An arginine on an exposed strand gives this site its character. Its neighbours are an unusual mix: a valine and a phenylalanine beside it, acidic side chains on either side, and a second basic patch close by. A binder must therefore satisfy greasy and charged surface at once. The target is a DUF2218 domain-containing protein from Rhodocyclales, and the binder is a nanobody, a single antibody domain that makes most of its contacts through three loops, CDR1 to CDR3.

Target sequence: MIQLQTRFAAAEPGKMILKLCKHFRHKVPTVFDATRGEVDFQPGRCVLSAEVDAVHVYIEGADNKEIGRMQYVLDDHVRRFLRASTLVLHWSEAQADTTAPRA
Starting nanobody: EVQLVESGGGLVQAGGSLRLSCAASGSISSNNFMGWYRQAPGKQRVVVASITSSGSAMYSNSVKGRFTISRDNAKNTVYLQMNSLKPEDTAVYYCWLWLRPGRNYWGQGTQVTVSS

Here is the predicted structure of the unmutated complex.
Amino acid sequence: MIQLQTRFAAAEPGKMILKLCKHFRHKVPTVFDATRGEVDFQPGRCVLSAEVDAVHVYIEGADNKEIGRMQYVLDDHVRRFLRASTLVLHWSEAQADTTAPRA
Amino acid sequence: EVQLVESGGGLVQAGGSLRLSCAASGSISSNNFMGWYRQAPGKQRVVVASITSSGSAMYSNSVKGRFTISRDNAKNTVYLQMNSLKPEDTAVYYCWLWLRPGRNYWGQGTQVTVSS
């Protein structure tokens, strides 16, 4: 399991999440509310969360191929929706708060 | 703080049905996602279905049309109705609660075994 995260600035993070999730829902299983979204890229999984003036993006996948595809798609869509053709997302390792089943 | 308790797993013949339940207890904000994931032997855990507090849901393509996720917000309980079960559905099924980034909770899992 490879787990990466990134964060990008957004004046209205909730509206950005809505735009992305409404777009992805036409293509892949997606569920969202005003502050977050979950996308099943089949394979691979993405979680979006609104922060103060930013959107946090988490992805997980089994291998570099799944991860690379999600990175490419997310980079492309974020660039387009922000109208920021020079934006580069900086992906770093994530420590998901995933636990073994809780005792 | 938060505990998730699954029930409803078991052994069933192909074509049969099972209903999974997961009750969440503790400090739970009203605005959350709940869901079901499964892990077959030697495979990574994958999403089966997720549902928001308002009832909006998604399903993996492998279960769409056969499984239904629902929730009872008053009881903080999520359900998975599994119909037309196939041997490929054999896995440990985990309940999942997502409050916010970094605050995810997983149940201990319930075994579902579908025999031919």

Both chains are numbered sequentially as shown, not by an antibody scheme. The arginine is target R36, near V31, F32, D33 and E38. In the starting model, binder F33 (CDR1) lay across this group, M58 (CDR2) covered P29 to V31, and W96 and W98 (CDR3) reached E38 and R36. The structures were modelled, and whether each swap strengthened, weakened or preserved binding was likewise judged by computation, not experiment. Each swap was tried on the best design so far.

Step 1: G102R

Binder G102, late in CDR3, had only a glancing contact with target D97. The swap to arginine was predicted to improve binding and was carried forward. R102 formed a salt bridge with target E51 and lay against S49 and H56, despite the like charge of R7 nearby. The binder also shifted: K64 gained a salt bridge with target D40, while N31 and Y37 lost hydrogen bonds to R36 and E38. The pairing of opposite charges at E51 probably helped.

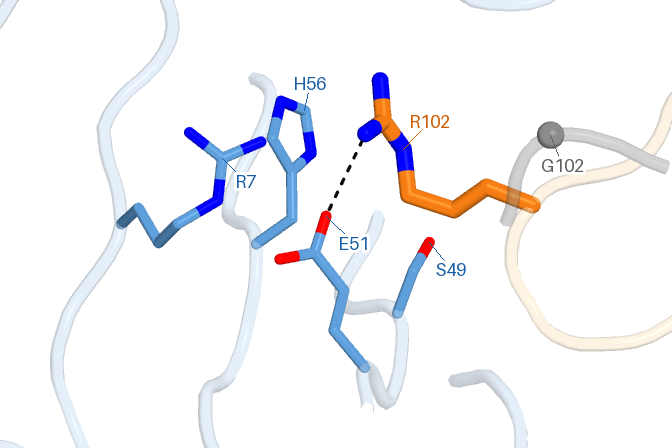
Close-up of G102R with the old side chain in gray, the new one in orange and target residues R7, S49, E51 and H56 in blue. Dashes in these pictures mark polar contacts in a single prediction; the description keeps to bonds found in a majority of the models.

Step 2: R102Y

This swap replaced the new binder R102, with its salt bridge to target E51 and its contacts with S49 and H56, by tyrosine. It ranked worse, so R102 stayed. Y102 only grazed target T98. The binder shifted again, regaining the N31 and Y37 hydrogen bonds but losing the K64 bridge to D40. An uncharged ring cannot replace the charge pairing with E51, which is a likely part of the cost.

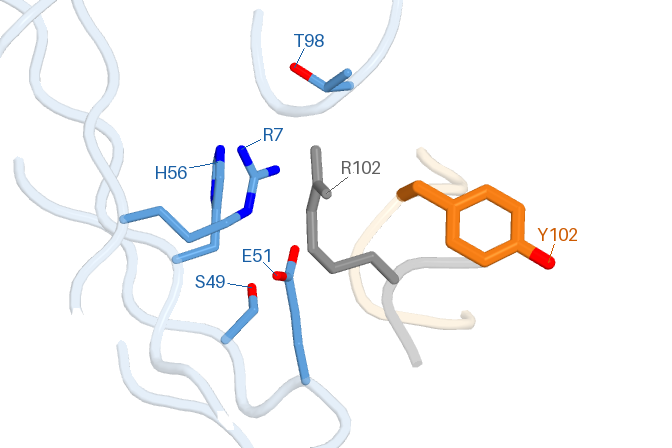
Close-up of R102Y with target residues R7, S49, E51, H56 and T98.

Step 3: A57D

Binder A57, in CDR2, made slight contact with target V31. Replacing it with aspartate was predicted to impair binding, and the best design so far was kept. D57 came near target R25, T30 and V31 without settling firmly against any of them. Elsewhere the shifted binder gave up K64's salt bridge with D40 and S56's contact with V31, though F33 reached D33. The acid seems to have brought no firm partner to offset those losses.

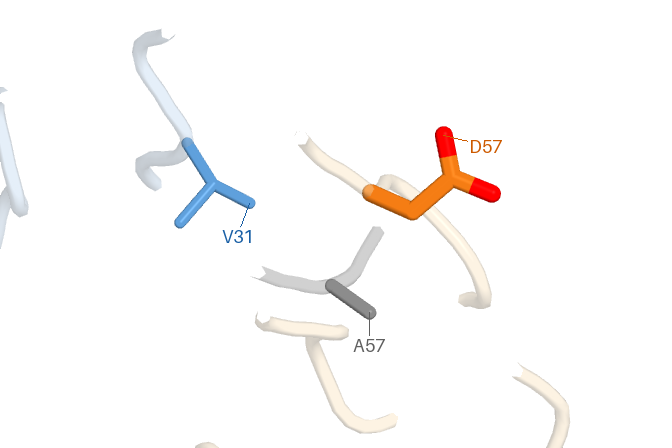
Close-up of A57D beside target residue V31.

Step 4: R102N

Here binder R102, still bridging target E51 and resting on S49 and H56, became asparagine. The variant ranked worse and was set aside. N102 made only light contact with S49, H56 and D97, and the K64 bridge to target D40 was lost as the binder moved. Asparagine is polar but shorter and uncharged, so the missing charge pairing with E51 is again a plausible reason.

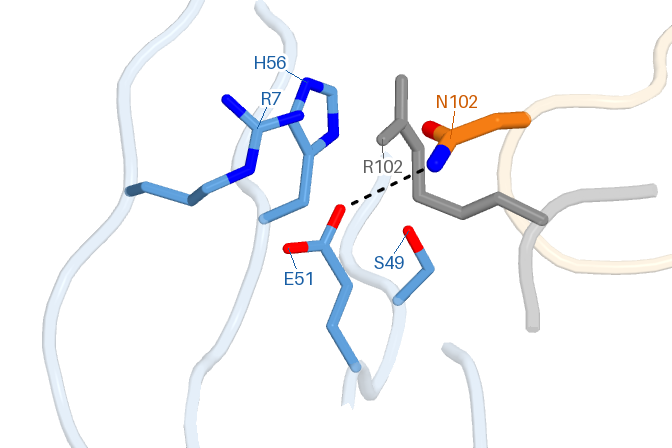
Close-up of R102N with target residues R7, S49, E51 and H56.

Step 5: M58K

Binder M58, in CDR2, rested on target P29, V31 and E38. Swapping it for lysine was predicted to impair binding severely, and M58 was retained. The modelling gave no dependable placement of this variant on the target, so no new contacts can be read. Lysine might have been expected to suit acidic E38, but its charge is probably a poor match for the nonpolar surface of P29 and V31.

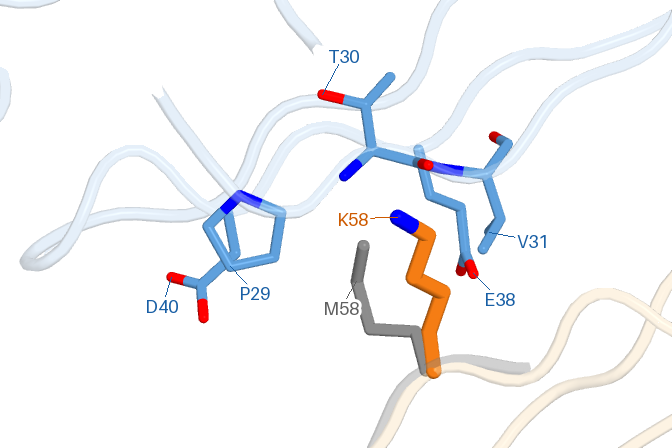
Close-up of M58K, laid onto the earlier design's pose, with target residues P29, T30, V31, E38 and D40.

Step 6: F33R

Binder F33, in CDR1, lay against target F32 and R36. Arginine in its place ranked far worse, and the design was not changed. No trustworthy complex was predicted, leaving the new side chain's contacts unknown. A likely reason is that arginine gives up a nonpolar ring and brings a positive charge towards R36.

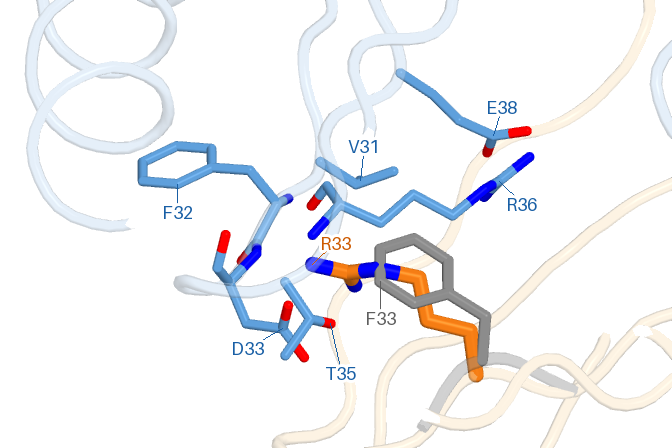
Close-up of F33R, laid onto the earlier design's pose, with target residues V31, F32, D33, T35, R36 and E38.

Step 7: F33P

The same binder residue, F33, with the same contacts to target F32 and R36, was next swapped for proline. Binding was predicted to suffer heavily, and F33 remained. Again the model could not place the binder with confidence. Proline is nonpolar but much smaller and has no aromatic ring, so it probably covers too little of this surface.

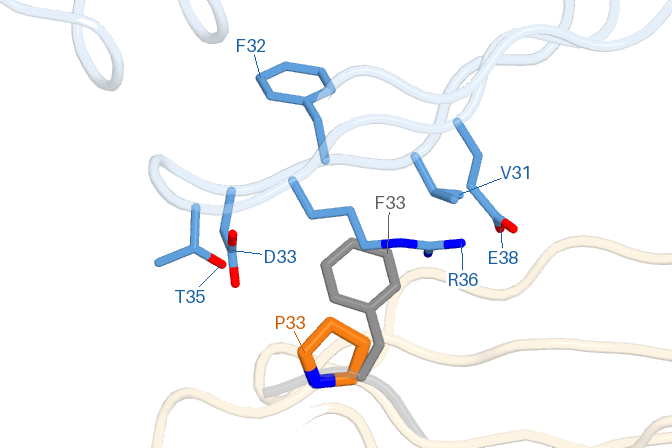
Close-up of F33P, laid onto the earlier design's pose, with target residues V31, F32, D33, T35, R36 and E38.

Step 8: L99Q

Binder L99, in CDR3, had no lasting contact with the target in the best design so far. Its swap to glutamine ranked better and was carried forward together with R102. Q99 had no lasting target contact either; the one recorded gain was neighbouring W98 meeting target S49. The contacts do not really explain the improvement, though a polar side chain may simply be better suited than leucine to a place where it touches no target surface.

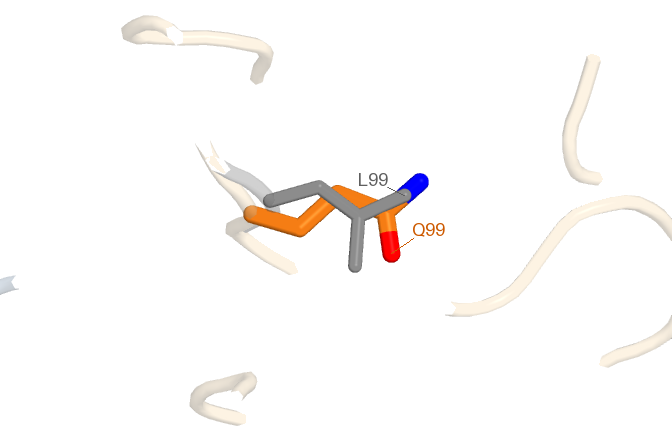
Close-up of L99Q, where no target residue is close enough to be drawn.

Step 9: W98Q

Binder W98, in CDR3, now lay against target T35, R36 and S49. Glutamine at this position was predicted to impair binding by a wide margin, so the tryptophan was kept. Q98 touched R36 and V47 only lightly. The binder shifted, and its V47 and R100 lost their contacts with target R45 and T35, although P101 gained S49. Losing the large aromatic surface of tryptophan is the likeliest cause.

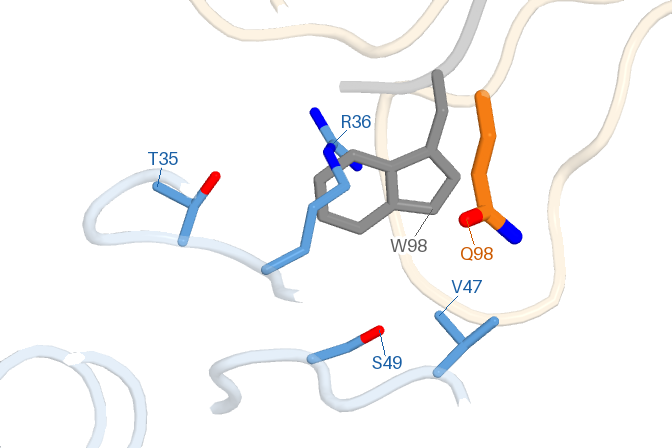
Close-up of W98Q with target residues T35, R36, V47 and S49.

Step 10: F33H

In the best design so far, binder F33 spanned target V31, F32, R36 and E38. Histidine was tried there and ranked far worse, leaving F33 in place. The predicted complex was too uncertain to read contacts from. Histidine keeps an aromatic ring, but a smaller and more polar one, which may fit poorly against V31 and F32.

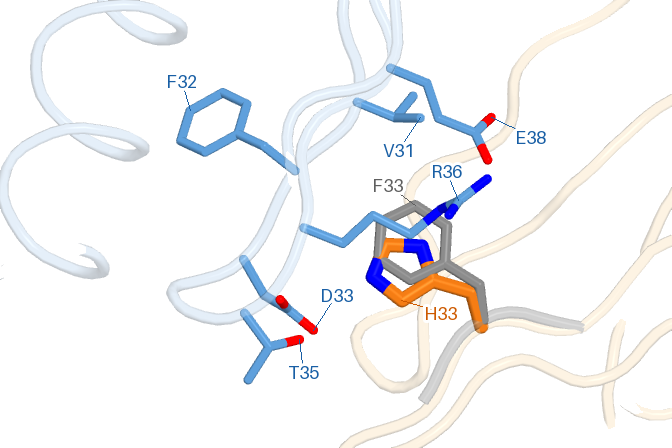
Close-up of F33H, laid onto the earlier design's pose, with target residues V31, F32, D33, T35, R36 and E38.

Step 11: F33I

This swap put isoleucine in place of binder F33 and its contacts with target V31, F32, R36 and E38. A large loss of binding was predicted, and the swap was dropped. No reliable arrangement emerged. Isoleucine is nonpolar, so greasiness alone appears insufficient; the flat aromatic ring is probably what was missed.

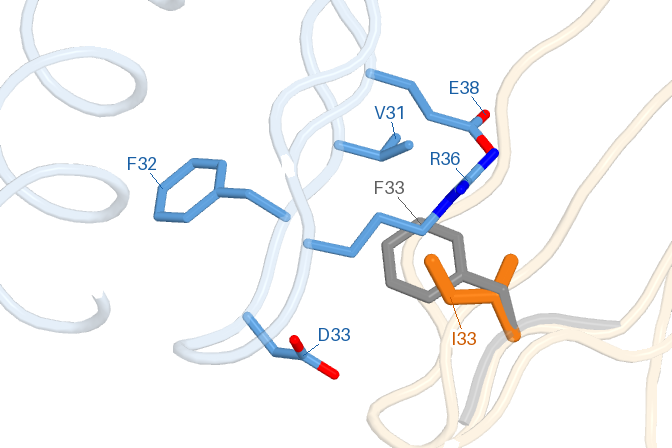
Close-up of F33I, laid onto the earlier design's pose, with target residues V31, F32, D33, R36 and E38.

Step 12: S56T

Binder S56, in CDR2, sat against target V31. Threonine was predicted to leave binding about unchanged, and the best design so far stayed as it was. T56 kept the contact with V31. Further away, M58 gained target D40 and W106 gained A100, while N104 lost a hydrogen bond to the backbone of D97. Threonine adds only a methyl group and keeps the hydroxyl, which fits the near-neutral result.

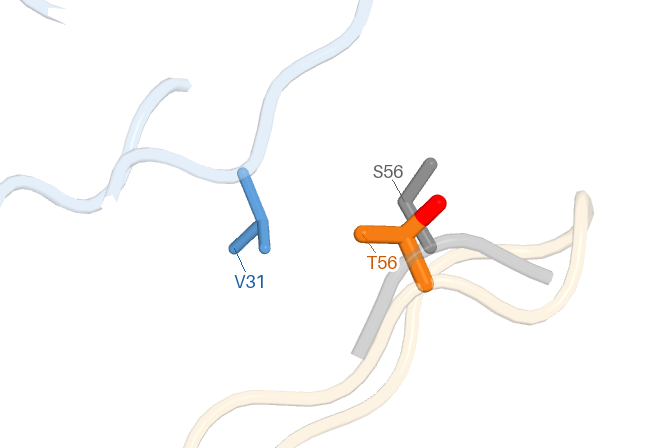
Close-up of S56T beside target residue V31.

Step 13: N104V

The side chain of binder N104, at the end of CDR3, made a hydrogen bond to the backbone of target D97. Its swap to valine ranked far worse, and N104 was kept. V104 had only loose contact with D97 and T98, and S56 lost its hold on V31. Valine's side chain cannot form hydrogen bonds, which may account for part of the drop.

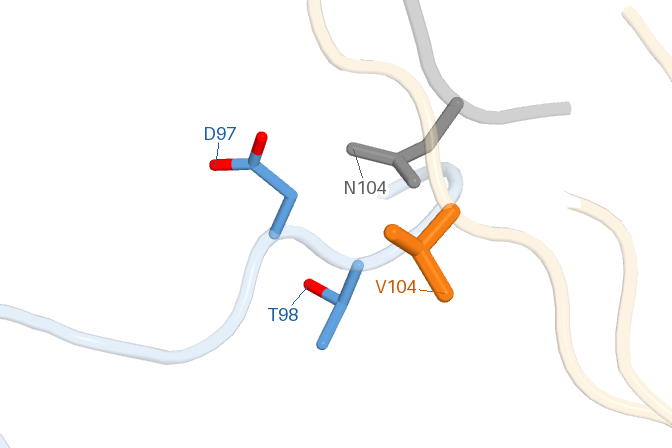
Close-up of N104V with target residues D97 and T98.

Step 14: F33A

Alanine was now tried for binder F33, which still covered target V31, F32, R36 and E38. The prediction was a severe loss of binding, and F33 stayed. The variant could not be docked in any convincing position. Alanine removes nearly the whole side chain, so lost contact surface is the simplest explanation.

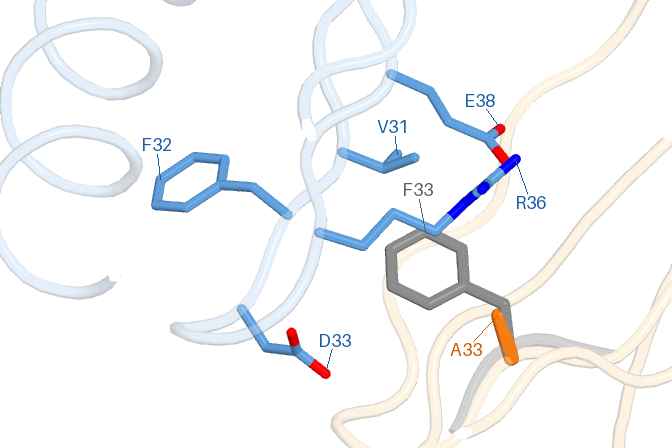
Close-up of F33A, laid onto the earlier design's pose, with target residues V31, F32, D33, R36 and E38.

Step 15: F33L

Leucine then replaced the same phenylalanine, whose target contacts were again V31, F32, R36 and E38. It ranked far worse and was not adopted. Once more the model offered no firm binding arrangement. Leucine is nonpolar and fairly large but not aromatic, which again suggests that the ring itself matters.

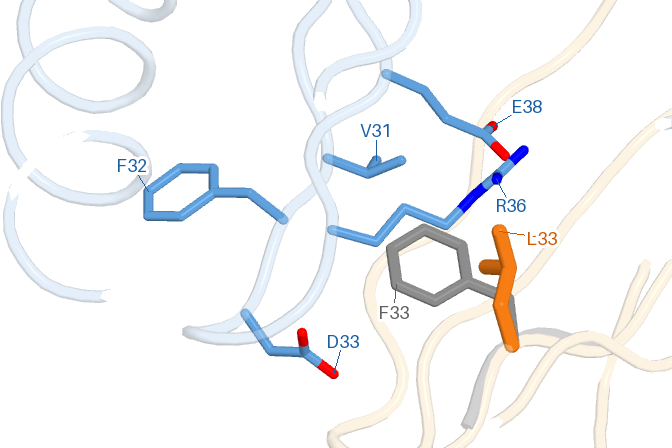
Close-up of F33L, laid onto the earlier design's pose, with target residues V31, F32, D33, R36 and E38.

Step 16: W96Y

Binder W96, in CDR3, lay against target R36. Tyrosine in its place was predicted to impair binding, so W96 was retained. Y96 did gain a hydrogen bond to target E38, and F33 reached D33. In exchange, T52 and S56 lost V31, and W98 lost S49. Tyrosine's smaller ring probably fills this part of the interface less well, and the new hydrogen bond did not make up for it.

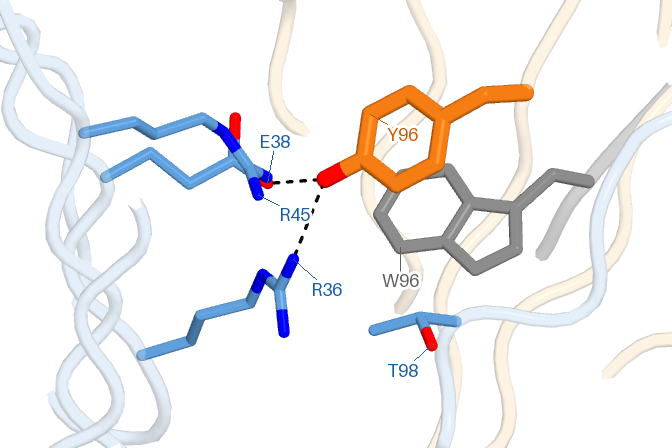
Close-up of W96Y with target residues R36, E38, R45 and T98.

Step 17: R102L

Binder R102 held its salt bridge with target E51 and also a hydrogen bond to H56, with R7's like charge still near. Leucine at this position ranked far worse, and the arginine stayed. The modelled complex was not dependable enough to describe new contacts. Leucine can neither pair with the charge of E51 nor hydrogen-bond to H56 through its side chain, a likely reason for the loss.

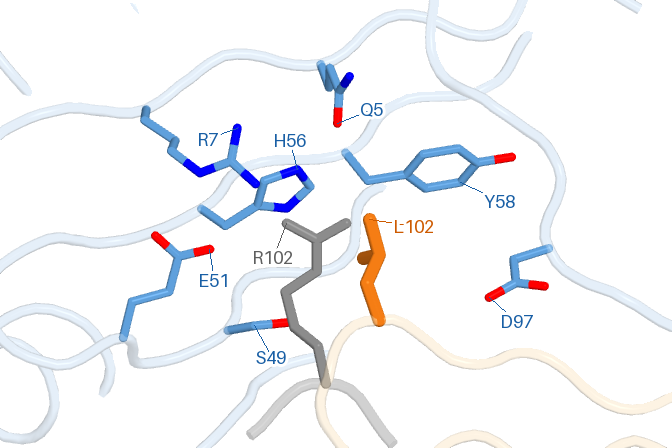
Close-up of R102L with target residues including R7, S49, E51 and H56.

Step 18: R100Y

Binder R100, in CDR3, rested on target T35, and its side chain hydrogen-bonded to the backbone of A50 and E51. Tyrosine was predicted to improve binding and was accepted. Y100 gave up those hydrogen bonds but lay against T35, A50 and E51 together, and M58 gained contact with D40. The aromatic ring's broader contact may outweigh the lost hydrogen bonds.

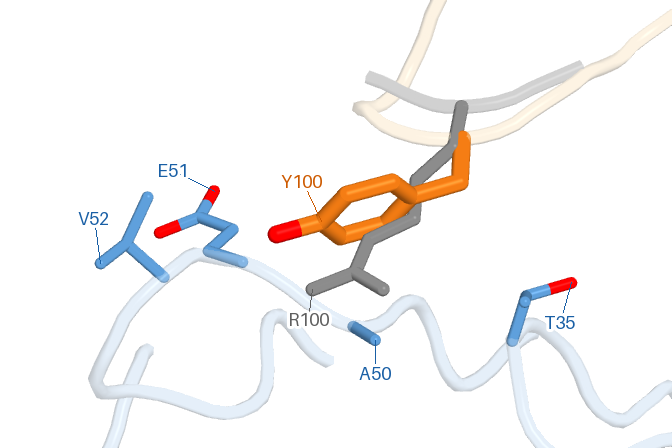
Close-up of R100Y with target residues T35, A50, E51 and V52.

The overall best design carries G102R, L99Q and R100Y, and it ranked far better than the starting nanobody.

Final nanobody: EVQLVESGGGLVQAGGSLRLSCAASGSISSNNFMGWYRQAPGKQRVVVASITSSGSAMYSNSVKGRFTISRDNAKNTVYLQMNSLKPEDTAVYYCWLWQYPRRNYWGQGTQVTVSS

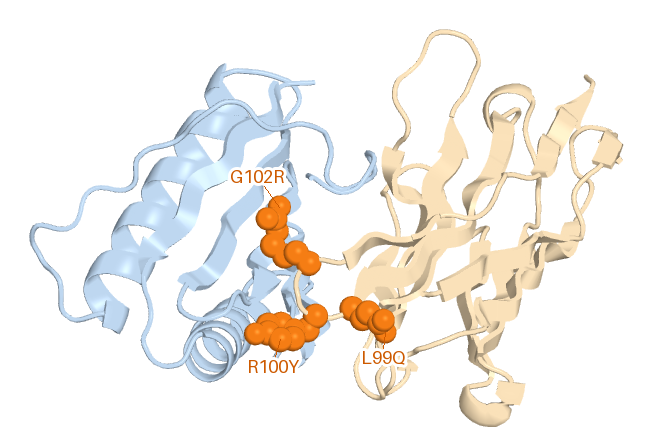
The whole final complex, with the target in pale blue, the binder in pale orange and the side chains that differ from the start as orange spheres.

What this target wants from a binder

The predictions favor an aromatic, nonpolar side chain at binder position 33, set against target V31, F32, R36 and E38. Arginine, proline, histidine, isoleucine, alanine and leucine all failed there by a wide margin; tyrosine and tryptophan were not tried. Tryptophan is favored at 96 and 98 around R36, and methionine over lysine at 58, beside P29 and V31.

At 102, arginine is favored for its pairing with target E51; glycine, tyrosine, asparagine and leucine all ranked below it. Tyrosine is preferred to arginine at 100, against T35, A50 and E51. Position 99 favors glutamine over leucine, for reasons the contacts leave unclear. Position 104 favors asparagine over valine, although its hydrogen bond to D97 does not appear in the final model. Serine and threonine look interchangeable at 56.

The predictions advise against small, charged or non-aromatic replacements at 33, a lysine at 58, an aspartate at 57, and loss of the positive charge at 102. Several swaps also shifted the whole binder, so their effects cannot be assigned to one side chain alone. Whether any of these designs binds in reality remains unknown.